# Substitutions in a minibinder against an HTH asnC-type protein

The target, a bacterial HTH asnC-type domain-containing protein: MNNNLDRVDKKILDLLQENGRITNAKLAKEVGLSPPPMLERVRKLEKKGIIQKYVALVNPKKLDRGTMAFVAVSLRLHRQDAIHEFVTEIQKFPEVLECHHIAGEEDYMLKIVIKDIVEYERFLREKLTGFSGISRIKTYFILNTLKQETKIPIDIE

The starting minibinder, 94 residues long: GLPLYAEVVLGKGGKPEITRNKPKVKDKEVKEAIDIFRRVALALFLAIKNSDEDSINKMKFPFGKNYIVEIEMVFDAKKKKLKADALIEPKPKQ

This is the structural model for those sequences.
């Protein structure tokens, strides 16, 4: 919880979420600070974990990863050992970009990125058949991504 | 478009057994789509064969240059049977 952000901090976060490659000098100019105190503020936001990391967003289609899907999974038994096994093994699968414990009919929602349906079959066969506790799998292939935003809206006032 | 259907059950020794239509087609992409339909049905069945809950899985995806494939797979937990149906259709022109 980042409860003591001032207006300048919020503006910094807003700008960095729009352009992570913005230089410290340009960022300082935008908020009305000189570069040394700007750098100190950014480092504090990083140290506090308010800024988690900097990454590039890559177009998966350009990397022959043109198929994305949401895979909803239900476990038959909700024992701690079966849950732990599933969550632990999912971490090992690089095609699984996200795994969420969700409220609803299904227990987990995976987001996967793969080349095509052939690789989806391989994912099912090689990765998911090993979990005897799976009771249901539903797959929602993403036909088109119409909006994709990573920026968290911030009330600067 | 070309209809496909299959049923998968658990045979002796825990081996899946599949019954399916086998249409004769010349198009290489259609032949490949038929094969992937069979393989996805087998893989899904093996993933959920121990389930005590019925389920439905629906899929729609482009296949090759020229086709769209739609698949529905219905698992009957009481019978331990997966029924799969698919339709292979040409892509609309862009």
């Amino acid at each position: 919880m980042n409860n003591n952000l001032d207006r300048v901090d919020k503006k910094i976060l807003d700008l960095l979420q729009e352009n992570g490659r913005i230089t410290n000098a340009k960022l300082a100019k935008e908020v009305g600070l000189s570069p040394p105190p700007m750098l100190e503020r950014v480092r504090k936001l990083e140290k506090k974990g308010i800024i988690q990391k900097y990454v590039a967003l890559v177009n998966p289609k350009k990397l022959d990863r043109g198929t994305m899907a949401f895979v909803a999974v239900s476990l038959r038994l909700h024992r701690q050992d079966a849950i732990h096994e599933f969550v632990t093994e999912i971490q090992k699968f690089p095609e699984v970009l996200e795994c969420h414990h969700i409220a609803g009919e299904e227990d987990y929602m995976l987001k996967i990125v793969i080349k095509d349906i052939v690789e989806y079959e391989r994912f099912l066969r090689e990765k998911l058949t090993g979990f005897s506790g799976i009771s249901r799998i539903k797959t929602y292939f993403i036909l088109n991504t119409l909006k994709q935003e990573t920026k968290i809206p911030i009330d600067i006032e | 478009g070309l209809p496909l259907y299959a049923e998968v059950v658990l045979g002796k020794g825990g081996k899946p057994e599949i019954t399916r239509n086998k249409p004769k087609v010349k198009d290489k992409e259609v032949k490949e789509a038929i094969d992937i339909f069979r393989r996805v049905a087998l893989a899904l069945f093996l993933a959920i064969k121990n389930s005590d809950e019925d389920s439905i899985n629906k899929m729609k995806f482009p296949f090759g240059k020229n086709y769209i494939v739609e698949i529905e797979m219905v698992f009957d937990a009481k019978k331990k049977k997966l029924k799969a149906d698919a339709l292979i259709e040409p892509k609309p022109k862009q």

The site on the target has a helical side, where Ile117, Val118, Tyr120, Leu124, Leu128 and Thr129 lie alongside the charged Glu121 and Arg125, and a strand side that runs from Ser135 to Phe141. A target loop adds Arg76. The binder meets this surface with its first helix, its third strand and the loop between them.

Every structure and binding effect described here is computed, with nothing measured. Each candidate is compared with the parent, meaning the best design up to that point.

## I56R

What happens when Ile56, on the binder's third strand, becomes arginine? The candidate is expected to be a far stronger binder, and it becomes the parent. Both side chains only graze target Lys138, although binder Glu53 gains a hydrogen bond to target Ser135. A polar residue may suit a position so little covered by the target, but the direct contacts do not explain so large a gain.

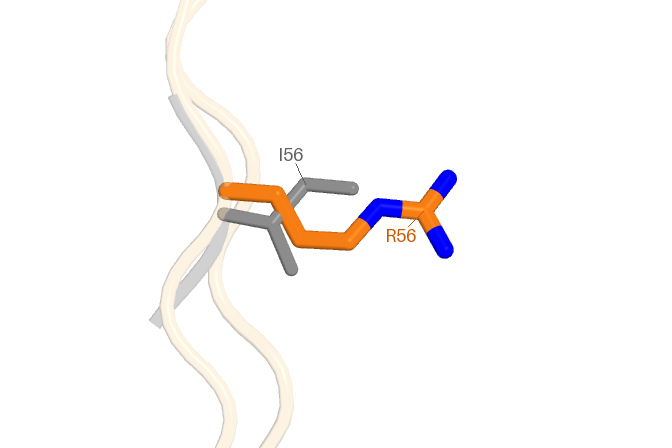
The I56R substitution, with the old side chain gray and the new one orange; target residues, blue in the close-ups, are too distant to be drawn here. Here and below, any dashes link polar atoms that lie close in one sampled model; the text goes by what most predictions agree on, which may be fewer bonds.

## V40L and R56L

What if leucine replaces both Val40 in the binder's helix and Arg56 in its strand? Predicted binding stays about level, so the parent is kept. Valine rests against target Glu121, while Leu40 also reaches Ile117 and Tyr120, and binder Met59 loses touch with that tyrosine. Position 56 still only brushes target Lys138. Both substitutions could be neutral, or their effects could cancel.

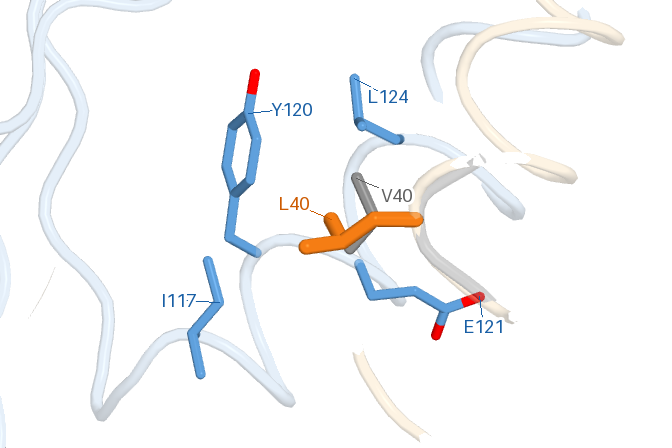
V40L beside target Ile117, Tyr120, Glu121 and Leu124.

## N57G

How does the binder's strand fare with glycine in place of Asn57? We should expect a weaker binder, and the parent stays. Asparagine hydrogen-bonds to the backbone of target Ile137 and Thr139 and lies against Lys138, whereas glycine holds no lasting contact. Losing those bonds probably accounts for the cost, and glycine's flexibility may also loosen the strand.

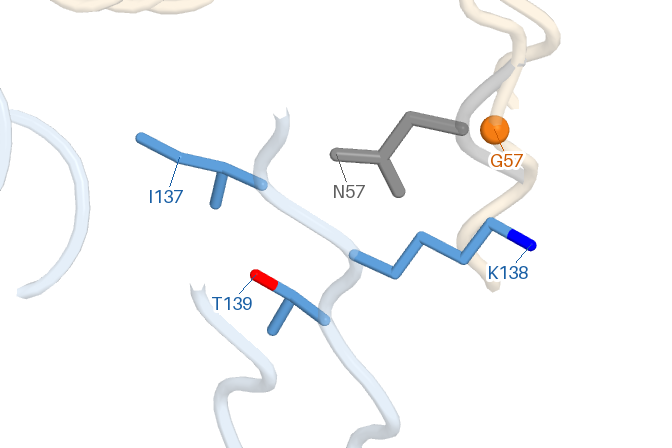
N57G with target Ile137, Lys138 and Thr139.

## A47I

Suppose Ala47 in the binder's helix grows into isoleucine: what follows? This candidate is expected to be a stronger binder and takes over as parent. Alanine meets only target Thr129, while isoleucine also reaches Leu124, Leu128, Ile134 and Ile137. Binder Leu44 and Ile48 give up their contacts with Ile137, but filling the hydrophobic space between the target's helix and strand seems to outweigh that.

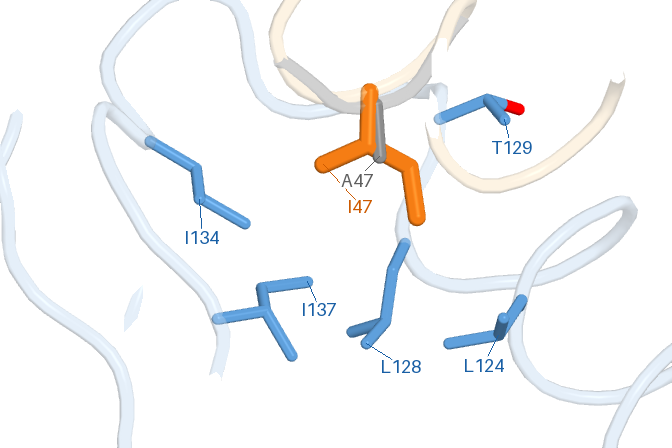
A47I among target Leu124, Leu128, Thr129, Ile134 and Ile137.

## V40L and N57D

What comes of pairing V40L in the binder's helix with N57D in its strand? A stronger binder is expected, and both substitutions are carried forward. Leu40 adds target Ile117 to valine's contact with Glu121. Asp57 keeps the hydrogen bond to the backbone of target Thr139 and loses the one to Ile137, while lying against Ile137 and Lys138, whose positive charge may favor a carboxylate.

Elsewhere, binder Leu44, Leu46 and Ile48 pick up target Ile137, Thr129 and Ser135 respectively, and binder Ala43 leaves target Leu124. Neither substitution is tested alone, so the credit belongs to the pair.

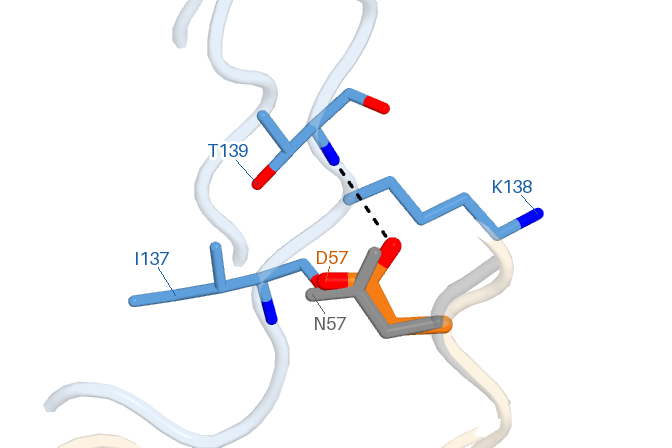
N57D alongside target Ile137, Lys138 and Thr139.

## A43V

Does valine in place of Ala43, in the binder's helix, make a difference? The candidate is expected to bind about as well as the parent, which stays. Alanine touches target Arg125, and valine adds Leu124. Meanwhile binder Leu44 shifts from target Ile137 to Leu124, and binder Leu46 loses target Thr129. Packing appears to be redistributed with little net benefit.

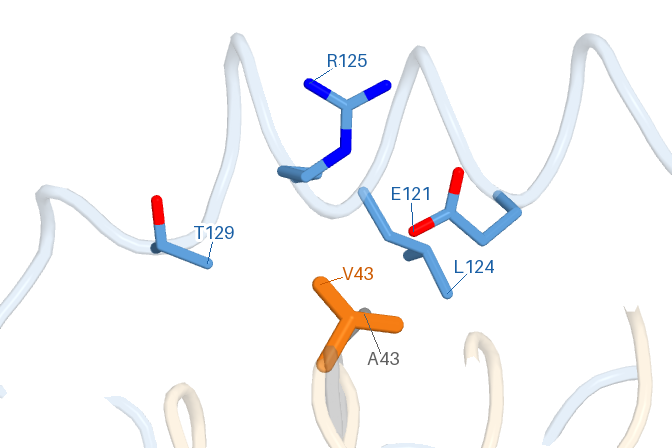
A43V facing target Glu121, Leu124, Arg125 and Thr129.

## R56Q and K58S

What if the binder's strand exchanges Arg56 for glutamine and Lys58 for serine? Expected binding hardly moves, and the pair is not kept. Before and after, position 56 only skims target Lys138, and position 58 does the same with Thr139. This suggests that the earlier gain from I56R does not depend on arginine's positive charge.

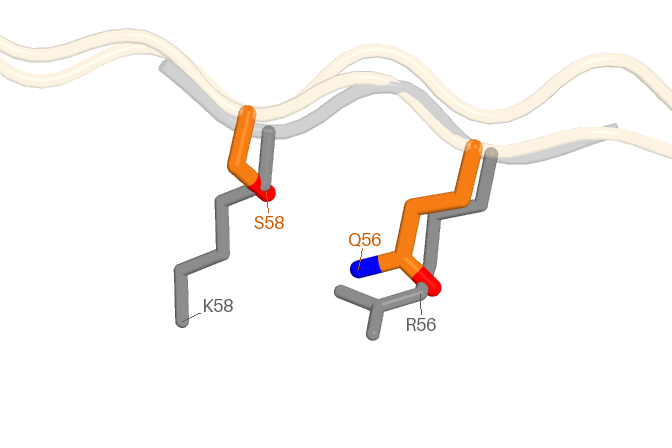
R56Q and K58S, with no target residue near enough to be drawn.

## I47F and D57L

How does the binder respond to phenylalanine at helix position 47 together with leucine at strand position 57? It is expected to be a far weaker binder, so the parent stands. The candidate cannot be placed reliably on the target, which leaves no new contacts to read. The rigid ring may not fit the space that Ile47 fills, and leucine's side chain cannot make Asp57's hydrogen bond to target Thr139. Either or both could be responsible.

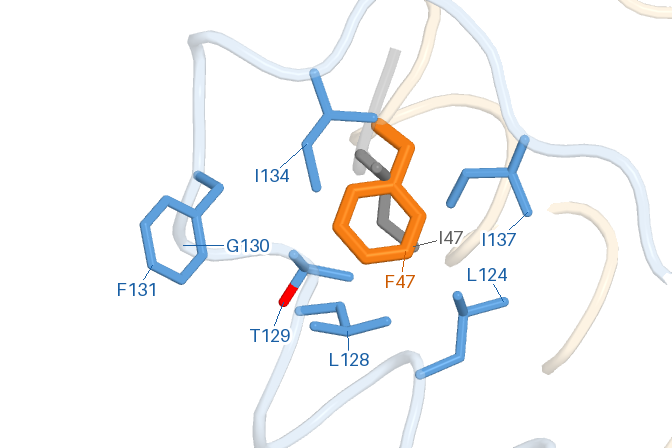
I47F with nearby target residues, including Leu124, Leu128, Phe131, Ile134 and Ile137.

## E53D

What does shortening Glu53 to aspartate do in the binder's loop? Predicted strength is much the same, and glutamate is retained. Glu53 forms a salt bridge with target Arg136, while aspartate only just reaches Ser135 and Arg136. The bridge seems to contribute little, as is common where water competes for charged groups.

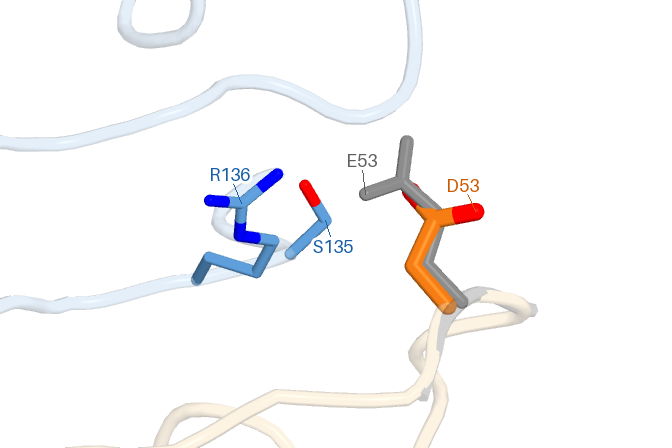
E53D near target Ser135 and Arg136.

## A43E

And if Ala43 in the binder's helix becomes glutamate? The expectation is a far weaker binder, and alanine stays. Glutamate keeps the contact with target Arg125 but also presses against Glu121, bringing like charges together, and binder Leu46 loses target Thr129. Since valine is tolerated here, the likely trouble is repulsion, which the neighboring arginine apparently cannot offset.

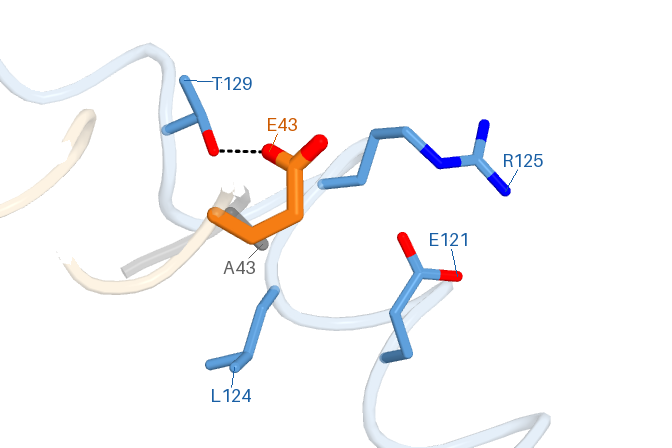
A43E opposite target Glu121, Leu124, Arg125 and Thr129.

## N50Y and R56K

Where do tyrosine for the binder's loop residue Asn50 and lysine for its strand residue Arg56 leave us? With a candidate expected to be a much weaker binder, which is set aside. The backbone of Asn50 hydrogen-bonds to target Arg76, whereas Tyr50 has only a glancing contact. Lys56, like arginine, scarcely meets target Lys138. The bulky ring may disturb the loop, but its effect cannot be separated from that of lysine.

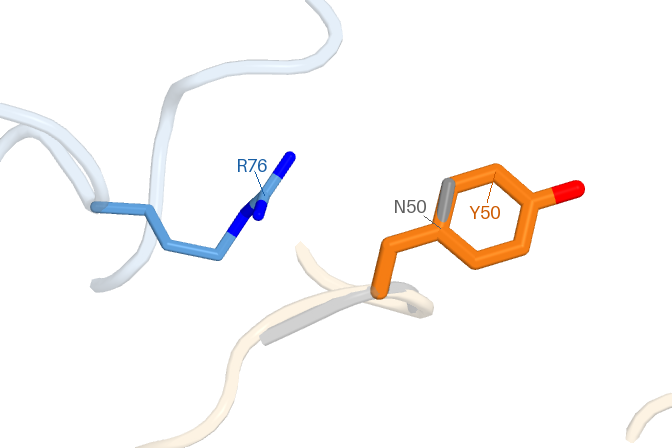
N50Y next to target Arg76.

## N50D

What about aspartate at binder position 50, on its own? This is expected to be a comparable binder, and the parent is unchanged. The backbone hydrogen bond to target Arg76 again fades to a faint contact, while binder Ile48 gains target Arg136. Loss of that bond alone is therefore unlikely to explain the previous candidate's large drop.

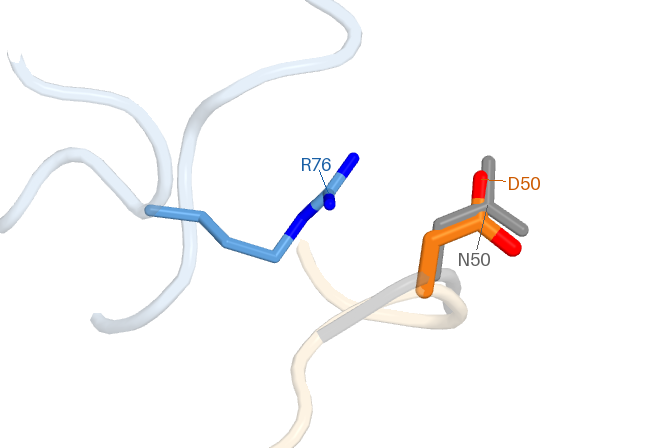
N50D with target Arg76.

## S51I

What is the effect of isoleucine at Ser51 in the binder's loop? A far weaker binder is expected, so serine remains. Serine sits against target Ser135 and hydrogen-bonds to its backbone; isoleucine keeps the touch but loses the bond. Its neighbors let go too: binder Ile48 leaves target Ser135, and binder Glu53 and Ser55 lose their salt bridge and packing with target Arg136. The small hydroxyl side chain plausibly holds this whole stretch against the target's strand.

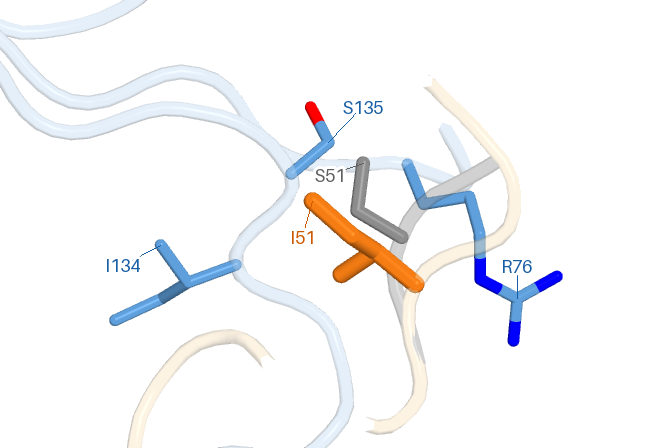
S51I beside target Arg76, Ile134 and Ser135.

## M59Q

Does it matter if Met59 on the binder's strand becomes glutamine? Little change in binding is predicted, and the parent carries on. Both side chains lie against target Phe141, and binder Leu40 and Ala43 gain target Tyr120 and Leu124 respectively. A flexible chain of similar length seems sufficient here, even with a polar tip.

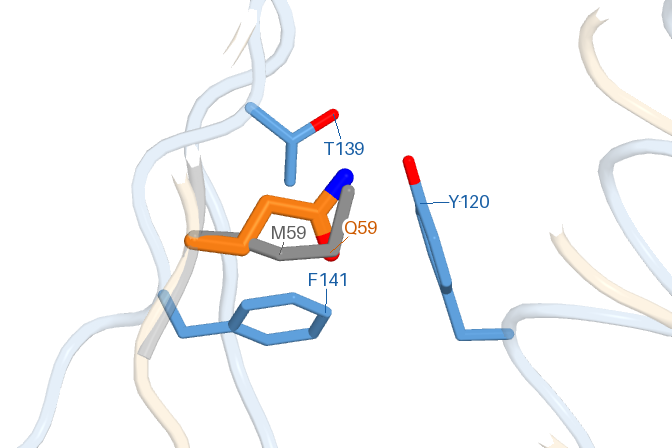
M59Q near target Tyr120, Thr139 and Phe141.

## R39K

How does lysine compare with Arg39 in the binder's helix? The two versions are expected to bind about equally, and arginine is kept. Arginine both rests on target Glu121 and forms a salt bridge with it, while lysine keeps only the packing. The positive charge survives, so that particular bridge appears dispensable.

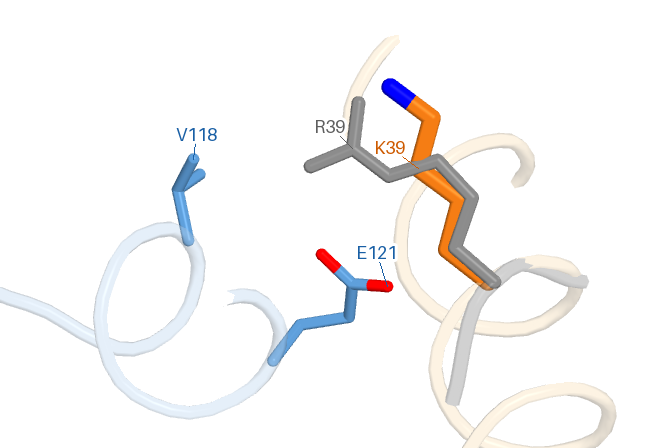
R39K with target Val118 and Glu121.

## L40H

What happens with histidine in place of Leu40 in the binder's helix? The candidate is expected to be a weaker binder and is not carried forward. Leucine lies against target Ile117 and Glu121, whereas histidine turns to Tyr120 and Leu124, and binder Leu46 loses target Thr129. A polar ring probably suits this largely hydrophobic patch less well than an aliphatic side chain does.

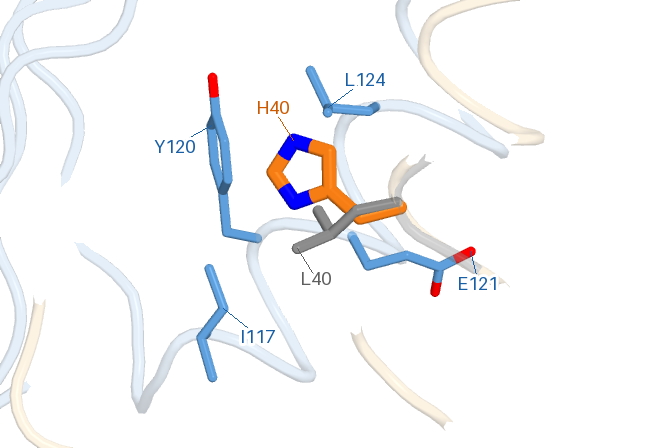
L40H among target Ile117, Tyr120, Glu121 and Leu124.

## K24N and D52E

What do the binder loop substitutions K24N and D52E do together? They leave expected binding about where it was, and the parent holds. Position 24 has no stable contact with the target as either lysine or asparagine. Asp52 grazes target Arg76, a contact that glutamate does not maintain, and binder Leu46 loses target Thr129. Neither loop position seems to bear much of the interface.

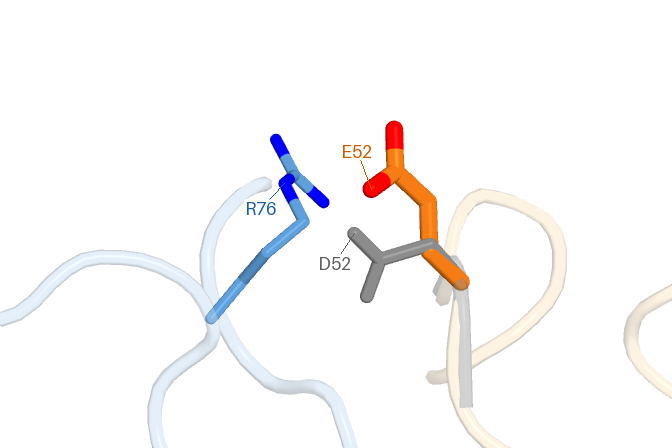
D52E near target Arg76.

## The final design and what the target wants

The best design overall is the parent carrying V40L, A47I, I56R and N57D. It is expected to be a far stronger binder than the start, and its interface is modelled with confidence.

Its sequence: GLPLYAEVVLGKGGKPEITRNKPKVKDKEVKEAIDIFRRLALALFLIIKNSDEDSRDKMKFPFGKNYIVEIEMVFDAKKKKLKADALIEPKPKQ

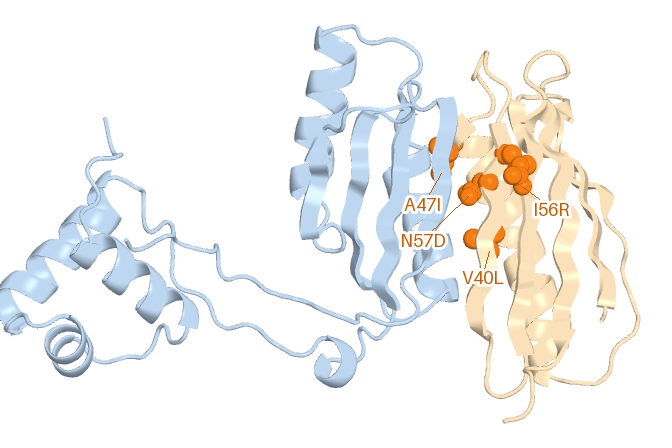
The whole final complex, with the target pale blue, the binder pale orange and the side chains that differ from the start as orange spheres.

Along the binder's helix, the predictions favor aliphatic side chains. The clearest case is isoleucine at 47, reaching between target Leu124, Leu128, Ile134 and Ile137. Leucine at 40 is preferred to histidine and joins binder Ile36, Phe61 and Phe63 around target Ile117, although those neighbors are never varied. Position 43 does well with a small, uncharged residue, either alanine or valine.

Along the target's strand, the predictions favor short polar side chains that hydrogen-bond to its backbone: serine at binder position 51, and asparagine or aspartate at 57, the latter favored in combination with Leu40. At binder position 56, arginine is much preferred to isoleucine despite minimal contact, and glutamine appears to serve too. The salt bridges from binder positions 39 and 53 seem to matter less, at least while the charges are kept.

The changes to avoid, as modelled, are glutamate at 43 beside target Glu121, histidine at 40, isoleucine at 51 and glycine at 57, along with the pairs I47F with D57L and N50Y with R56K. Overall, the predictions favor a binder that fits aliphatic side chains into the target's hydrophobic surface while keeping hydrogen bonds to the strand beside it.